The binder covered a surface of dynein light chain roadblock made of two parts: a helical stretch lined with hydrophobic and charged side chains, and the largely nonpolar face of a neighbouring beta sheet. It was a 65-residue minibinder with two helices, the first touching both parts and the second following the helical stretch.

Target sequence: WIFCSSLLFCSCYFVQAEVEDTLKRIQGINGVIGTIVVNAEGIPIKTTLDNSTTVQYAGLLHQLTMKARSTVRDIDPQNDLTFLRIRSKKHEIMVSTDKEYLLIVIQNPAE

Starting binder sequence: SNLEKIIILLLIYIKMKYYFEYILKYLEDNGGSDEEIEFVKREMEEMRKKFRREIDEKLDEANNQ

Computed backbone of the complex, before any changes:
Amino acid sequence: WIFCSSLLFCSCYFVQAEVEDTLKRIQGINGVIGTIVVNAEGIPIKTTLDNSTTVQYAGLLHQLTMKARSTVRDIDPQNDLTFLRIRSKKHEIMVSTDKEYLLIVIQNPAE
Amino acid sequence: SNLEKIIILLLIYIKMKYYFEYILKYLEDNGGSDEEIEFVKREMEEMRKKFRREIDEKLDEANNQ
Repeated sequence: WIFCSSLLFCSCYFVQAEVEDTLKRIQGINGVIGTIVVNAEGIPIKTTLDNSTTVQYAGLLHQLTMKARSTVRDIDPQNDLTFLRIRSKKHEIMVSTDKEYLLIVIQNPAE
Repeated sequence: SNLEKIIILLLIYIKMKYYFEYILKYLEDNGGSDEEIEFVKREMEEMRKKFRREIDEKLDEANNQ
């Protein structure tokens, strides 16, 4: 057993559990294949996919998102990228982004 | 779409979670008063409740179509 103050443990535990519960519920939405949280360095910190798929997607999408952010800023330096959607033949990939994190959701495309 | 909104909300929540955890650890490591620490813990719980309510509403709408 690891003992913490019961109040501190409860607060931090339930706040983190809410993230994990929400990722699992997103995974349950029709067509969703996977969900990945990536830090500013491109390292995945939460995933619902296997390790090799997670690393591949995290690395590629981190690089792509950095380029997209540069493009948005080159067009208008007063602007910033907040959301990126990529639709391909097999998948739709949604990326919510800021300076610190990427949240990636992969879904089968709607008709 | 509701999925896009849910994804955006979750990212905001993750950022707020780490921000509060950083503040709480700082107060604990640097002699923050019991009152200061309790205030931060209450704000964390209020954030969690608000997030849960918003997510439940959007996910229930998505699944009950």

No binding was measured; all structures and outcomes here are computational predictions. Each trial was compared with the parent sequence, meaning the best design up to that point.

## Trial 1: Leu24Ile and Asp56Gln

For Leu24Ile with Asp56Gln, predicted binding was far lower, so the parent sequence stayed. Leu24, in the binder's first helix, had rested on target Leu8, whereas isoleucine found no lasting contact. In the second helix, Asp56's salt bridge to target Arg25 became a hydrogen bond from neutral glutamine. Either loss may have mattered.

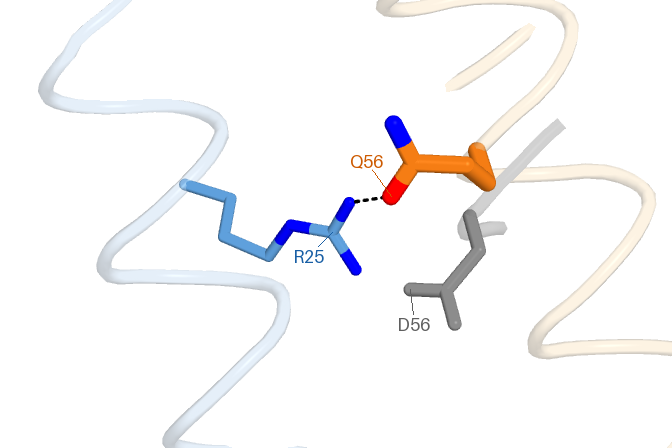
Asp56Gln beside target Arg25, with the old side chain gray, the new one orange and the target residue blue. These views use one predicted model apiece and draw its polar contacts as dashes; only those that persist from model to model count as bonds in the text.

## Trial 2: Leu10Asn and Glu28Ser

The computed verdict on Leu10Asn with Glu28Ser was a large loss, and both were dropped. Binder Leu10 had sat among target Val19, Thr22, Leu23 and Leu103, while Glu28 touched target Leu8. The variant could not be placed reliably, but burying a polar amide in that greasy cluster is a plausible cost.

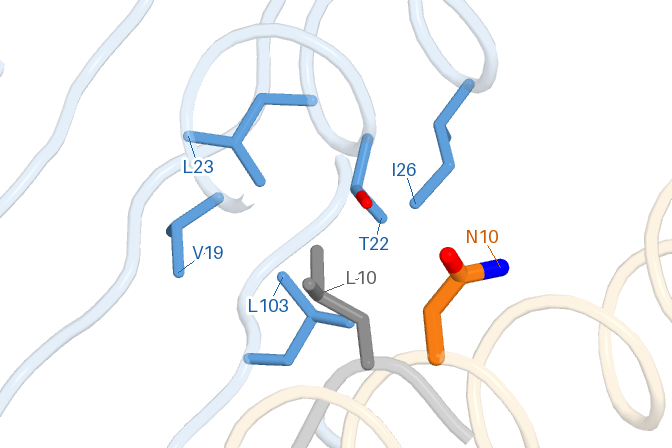
Leu10Asn with target Val19, Thr22, Leu23, Ile26 and Leu103.

## Trial 3: Ile14Val and Tyr18Ala

What Ile14Val and Tyr18Ala did to predicted binding was leave it about the same, and neither was kept. Valine retained the contact with target Val19 and added Phe14. Alanine touched the target's Tyr13 instead of its Tyr101. These first-helix positions apparently tolerated this pair of smaller side chains.

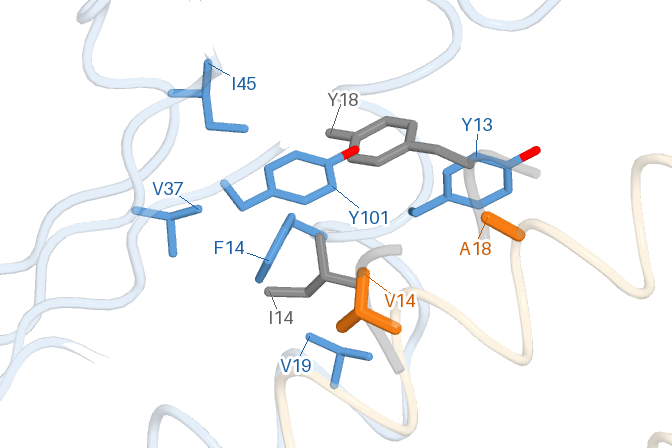
Ile14Val and Tyr18Ala with target Tyr13, Phe14, Val19 and Tyr101.

## Trial 4: Glu4Asp and Lys15Tyr

Glu4Asp with Lys15Tyr was predicted to be probably looser than the parent sequence, and was set aside. The shorter acid still touched target Phe83 and paired with Arg85. Tyrosine lay against target Asp98 and Glu100, giving up lysine's salt bridge to Asp98 and its contact with Tyr101.

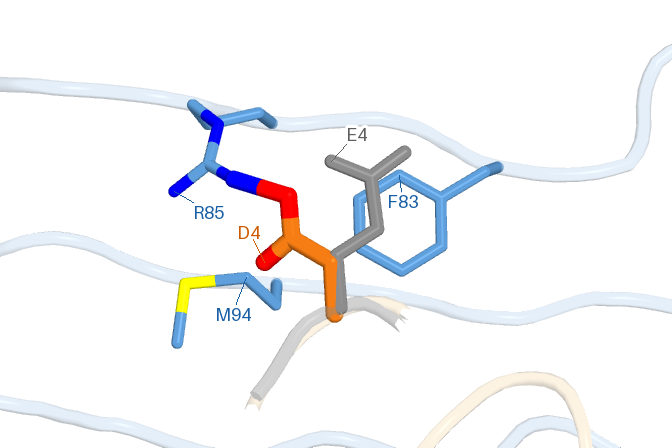
Glu4Asp with target Phe83, Arg85 and Met94.

## Trial 5: Leu3Thr and Ile8Thr

With Leu3Thr and Ile8Thr made, the design was expected to bind far worse, so neither stayed. Near the start of the first helix, Leu3 had covered target Met94, and Ile8 target Phe83. No dependable arrangement emerged, though small, polar threonines would probably shield this oily sheet poorly.

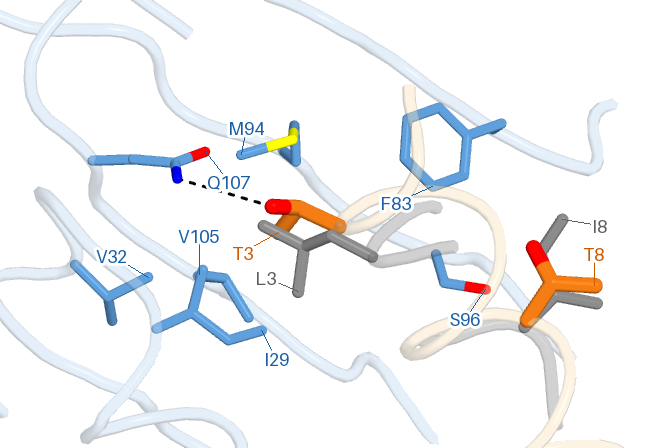
Leu3Thr and Ile8Thr with target residues including Phe83, Met94 and Val105.

## Trial 6: Ile7Trp and Tyr13Trp

The modelled grip of the Ile7Trp and Tyr13Trp variant loosened sharply, and it was discarded. Binder Ile7 had nestled among target Phe83, Met94, Leu103 and Val105. Binder Tyr13 had touched target Val15, Glu18 and Val19 and hydrogen-bonded to the Val15 backbone. Tryptophan may have been too bulky at either site, but the variant's placement was too uncertain to tell.

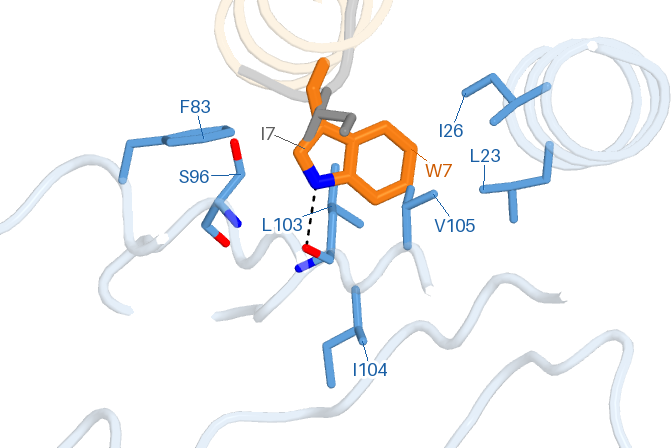
Ile7Trp with target residues including Phe83, Leu103 and Val105.

## Trial 7: Met44His and Leu59Gln

For Met44His with Leu59Gln, computed binding was much lower, and the parent sequence stood. On the second helix, Met44 had met target Val15, and Leu59 had met target Arg25 and Ile29. Making these nonpolar contacts polar probably hurt, although there was no trustworthy structure to inspect.

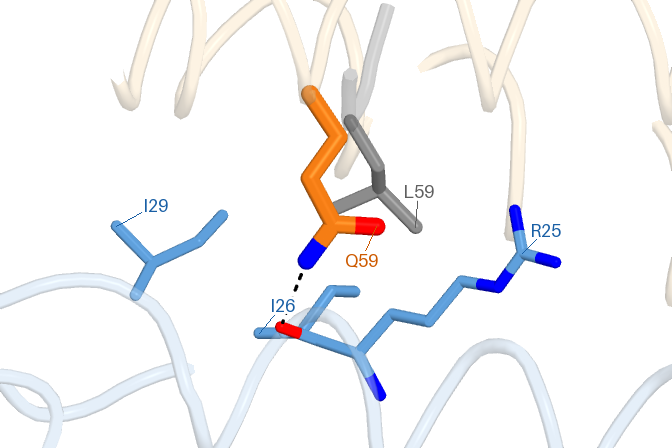
Leu59Gln with target Arg25, Ile26 and Ile29.

## Trial 8: Lys15Leu and Leu59Met

Lys15Leu with Leu59Met came out as a predicted loss and was not retained. Leucine gave up the salt bridge to target Asp98 but added a contact with Glu100, and methionine added target Ile26. Elsewhere, binder Tyr13 and Lys17 lost their hydrogen bonds to the target, which may have offset the extra packing.

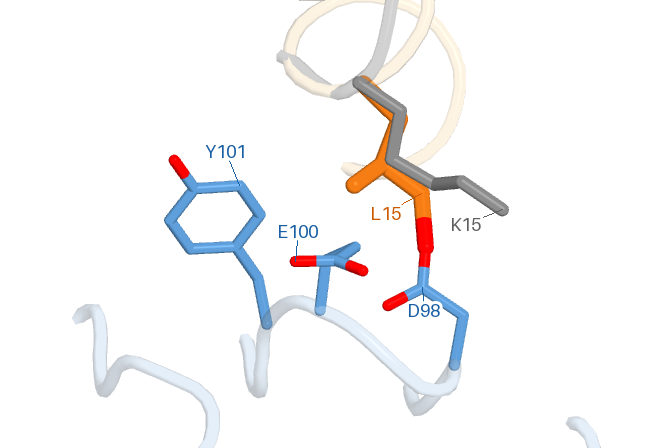
Lys15Leu with target Asp98, Glu100 and Tyr101.

## Trial 9: Lys15Arg and Leu24Ile

The effect of Lys15Arg with Leu24Ile was to weaken predicted binding, so both were dropped. Arginine preserved the salt bridge to target Asp98 without lysine's packing against Asp98 and Tyr101. As in trial 1, isoleucine lost touch with target Leu8, suggesting that leucine's shape reached it better.

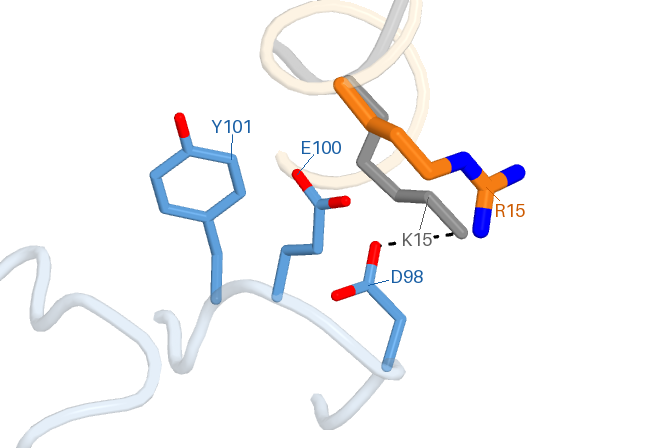
Lys15Arg with target Asp98, Glu100 and Tyr101.

## Trial 10: Lys41Glu and Leu59Phe

Lys41Glu with Leu59Phe was predicted to be far tighter, and became the new parent sequence. Binder Lys41 had touched only target Leu7; glutamate also reached Leu8 and Ser11 and hydrogen-bonded to the Leu8 backbone. Phenylalanine kept target Arg25 and Ile29 and added Ile26.

A carboxylate can accept hydrogen bonds that lysine's side chain cannot, and an aromatic ring offers a broad packing face. Either end of the second helix could therefore have supplied the gain.

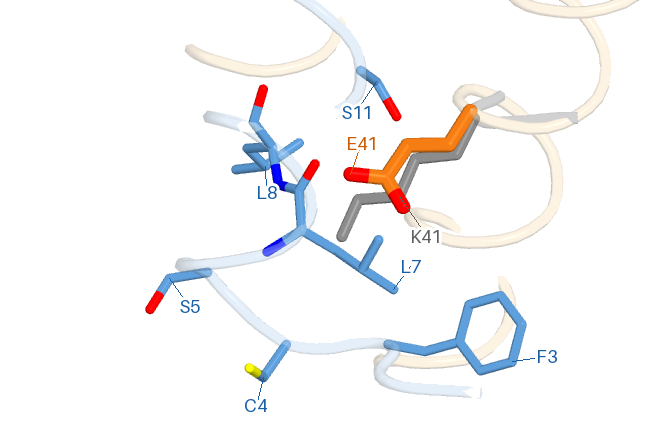
Lys41Glu with target residues including Leu7, Leu8 and Ser11.

## Trial 11: Glu4Val and Phe51Arg

Once Glu4Val and Phe51Arg were made, the design was expected to bind far worse, and neither was kept. Valine still touched target Phe83 but could not pair with Arg85. Binder Phe51 had lain against target Glu18 and Thr22, while arginine made no persistent contact despite the nearby acid.

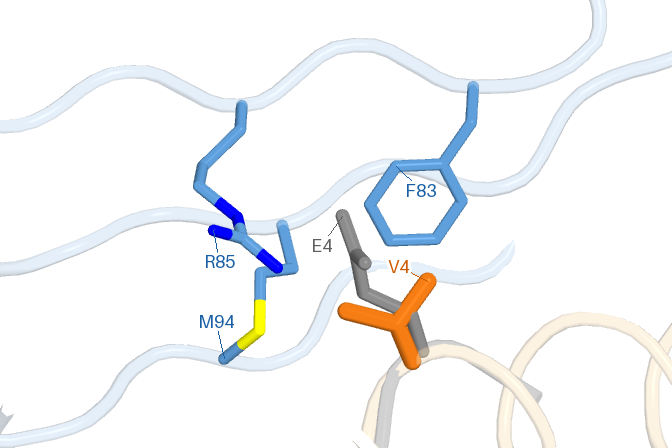
Glu4Val with target Phe83, Arg85 and Met94.

## Trial 12: Tyr13Arg and Lys17His

With Tyr13Arg and Lys17His, the predicted grip loosened greatly, leaving the parent sequence in place. Arginine formed a salt bridge with target Glu18 but surrendered tyrosine's packing and backbone hydrogen bond. Histidine touched target Phe14 and Val15 without lysine's hydrogen bond to Gln16. The new charge pair seemingly could not repay those losses.

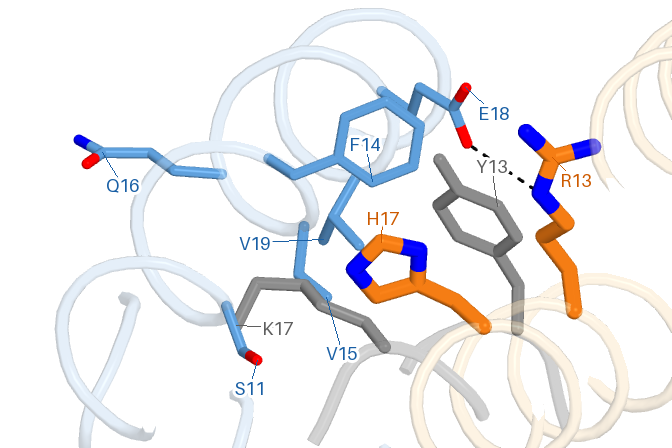
Tyr13Arg and Lys17His with target Phe14, Val15, Gln16, Glu18 and Val19.

## Trial 13: Glu41Lys and Ile55Leu

For Glu41Lys with Ile55Leu, modelled binding was lower, and both were set aside. The restored lysine touched only target Leu8, losing Leu7, Ser11 and the backbone hydrogen bond. Leucine met target Thr22 just as isoleucine had. This hinted that binder Glu41 was useful, though the second substitution prevented a clean test.

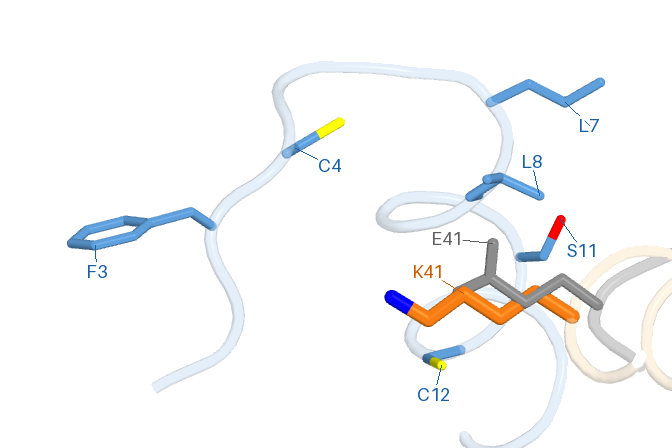
Glu41Lys with target residues including Leu7, Leu8 and Ser11.

## Trial 14: Lys17Leu and Arg42Glu

The verdict on Lys17Leu with Arg42Glu was a predicted loss, so neither carried forward. Leucine kept target Val15 but lost Gln16, to which its side chain could offer no hydrogen bond. Binder position 42 had no stable target contact before or after, though reversing its charge could have acted indirectly.

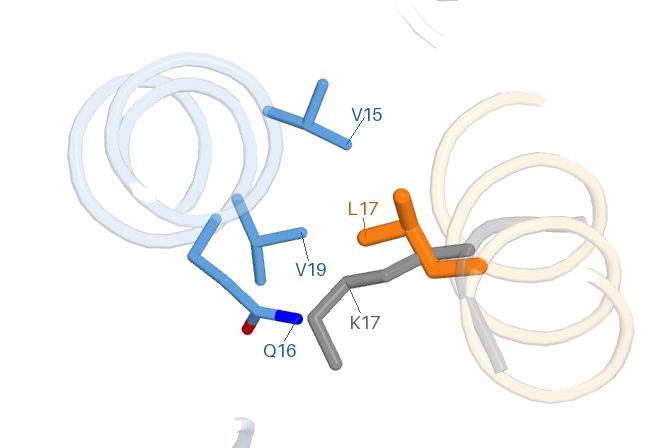
Lys17Leu with target Val15, Gln16 and Val19.

## Trial 15: Ile7Met and Lys15Ile

What Ile7Met and Lys15Ile did was strengthen predicted binding, and both joined the parent sequence. Methionine kept the sheet contacts of binder Ile7 and added target Val95 and Ser96, perhaps because a flexible chain could follow the surface. At position 15, isoleucine traded the salt bridge with target Asp98 for packing against Asp98, Lys99 and Tyr101.

Binder Leu11 also gained target Asp98 and Leu102, while binder Glu4 lost its salt bridge. Broader packing appeared to outweigh the lost charge pairs.

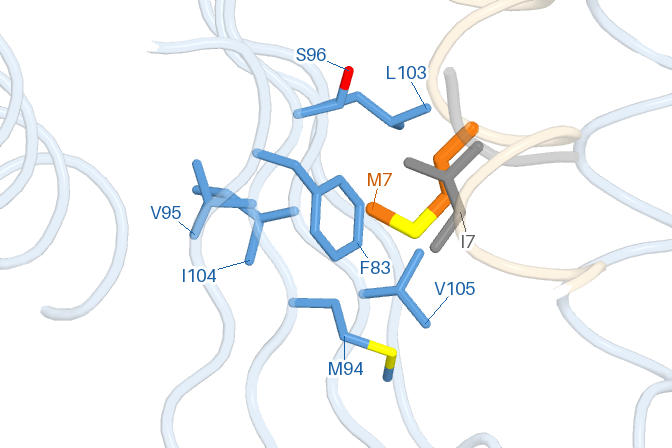
Ile7Met with target Phe83, Met94, Val95, Ser96, Leu103 and Val105.

## Trial 16: Tyr18Glu and Glu21Met

Tyr18Glu with Glu21Met was, by prediction, probably indistinguishable from the parent sequence, which stayed. Glutamate held on to target Tyr101 but lost Ile45, and methionine touched target Cys12 as its predecessor had. Both sites seemed tolerant, unless opposing effects cancelled.

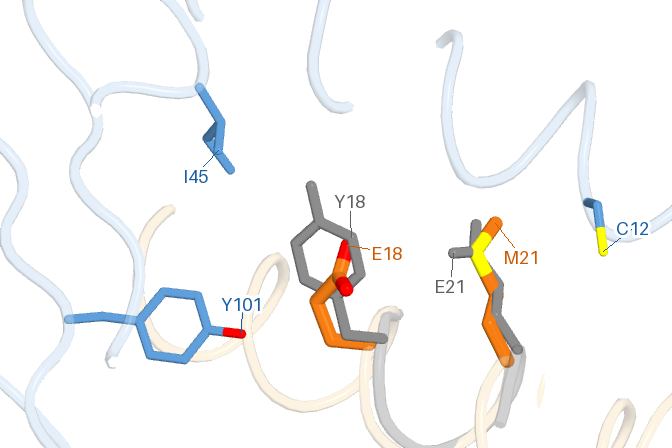
Tyr18Glu and Glu21Met with target Cys12, Ile45 and Tyr101.

## Trial 17: Tyr18Gly and Arg52Lys

Given Tyr18Gly and Arg52Lys, the design was expected to bind much worse, and was discarded. The binder shifted, and glycine lost the contacts with target Ile45 and Tyr101. Lysine lost arginine's salt bridges to target Glu18 and Asp21 while remaining near the like-charged Arg25. Since alanine and glutamate had been tolerated at binder position 18, the missing bridges or glycine's tendency to destabilize helices seemed likelier causes than the missing ring.

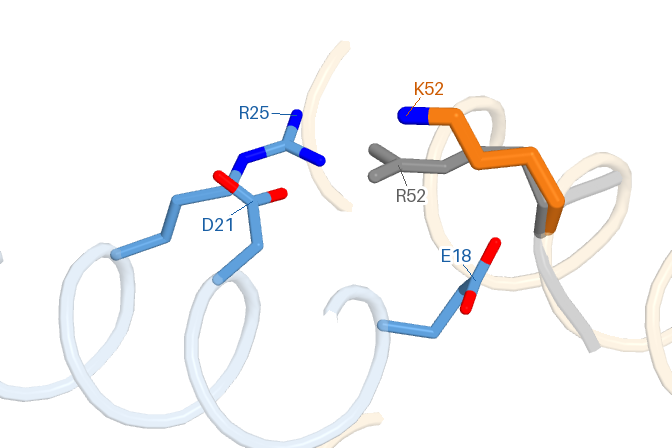
Arg52Lys with target Glu18, Asp21 and Arg25.

## Trial 18: Leu10Ala and Glu41Asp

The computed grip of the Leu10Ala and Glu41Asp variant loosened, and neither substitution was kept. Leucine had packed against target Thr22, Leu23 and Leu103, whereas alanine only grazed Thr22, Ile26 and Leu103. Aspartate preserved the hydrogen bond that binder Glu41 now made to target Ser11, but lost its packing against Leu7 and Ser11. Both replacements may have been too short.

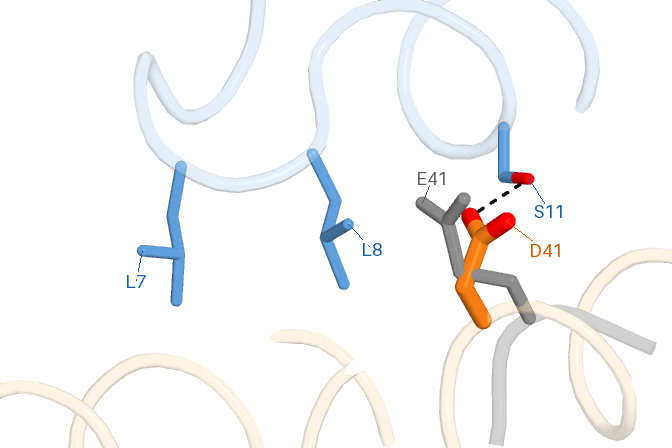
Glu41Asp with target Leu7, Leu8 and Ser11.

## What the target wants from a binder

The best design came from trial 15. It carried Ile7Met, Lys15Ile, Lys41Glu and Leu59Phe, had a confidently modelled interface, and was predicted to bind far better than the start.

Final binder sequence: SNLEKIMILLLIYIIMKYYFEYILKYLEDNGGSDEEIEFVEREMEEMRKKFRREIDEKFDEANNQ

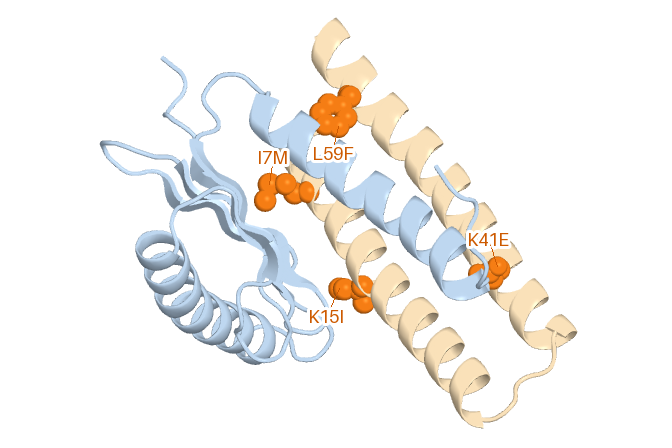
The final complex, with the target pale blue, the binder pale orange and the side chains that differ from the start as orange spheres.

Because substitutions came in pairs, preferences at single positions remain inferences. On the binder's first helix, the predictions favored nonpolar side chains at positions 3, 7, 8 and 10, with the unvaried Leu11 beside them on the sheet. Methionine at 7 together with isoleucine at 15 did best, although pairs containing leucine, tyrosine or arginine at 15 fell behind. Against the target's helical stretch, the predictions favored binder Tyr13 and Lys17, which both packed and hydrogen-bonded, along with Leu24. Positions 14, 18 and 21 looked more forgiving.

On the second helix, they favored glutamate at 41, hydrophobic Met44, Phe51 and Phe59, and Arg52 and Asp56 facing opposite charges on the target. They argued against polar or undersized residues at the main hydrophobic contacts, tryptophans at 7 and 13 together, and possibly glycine within a helix.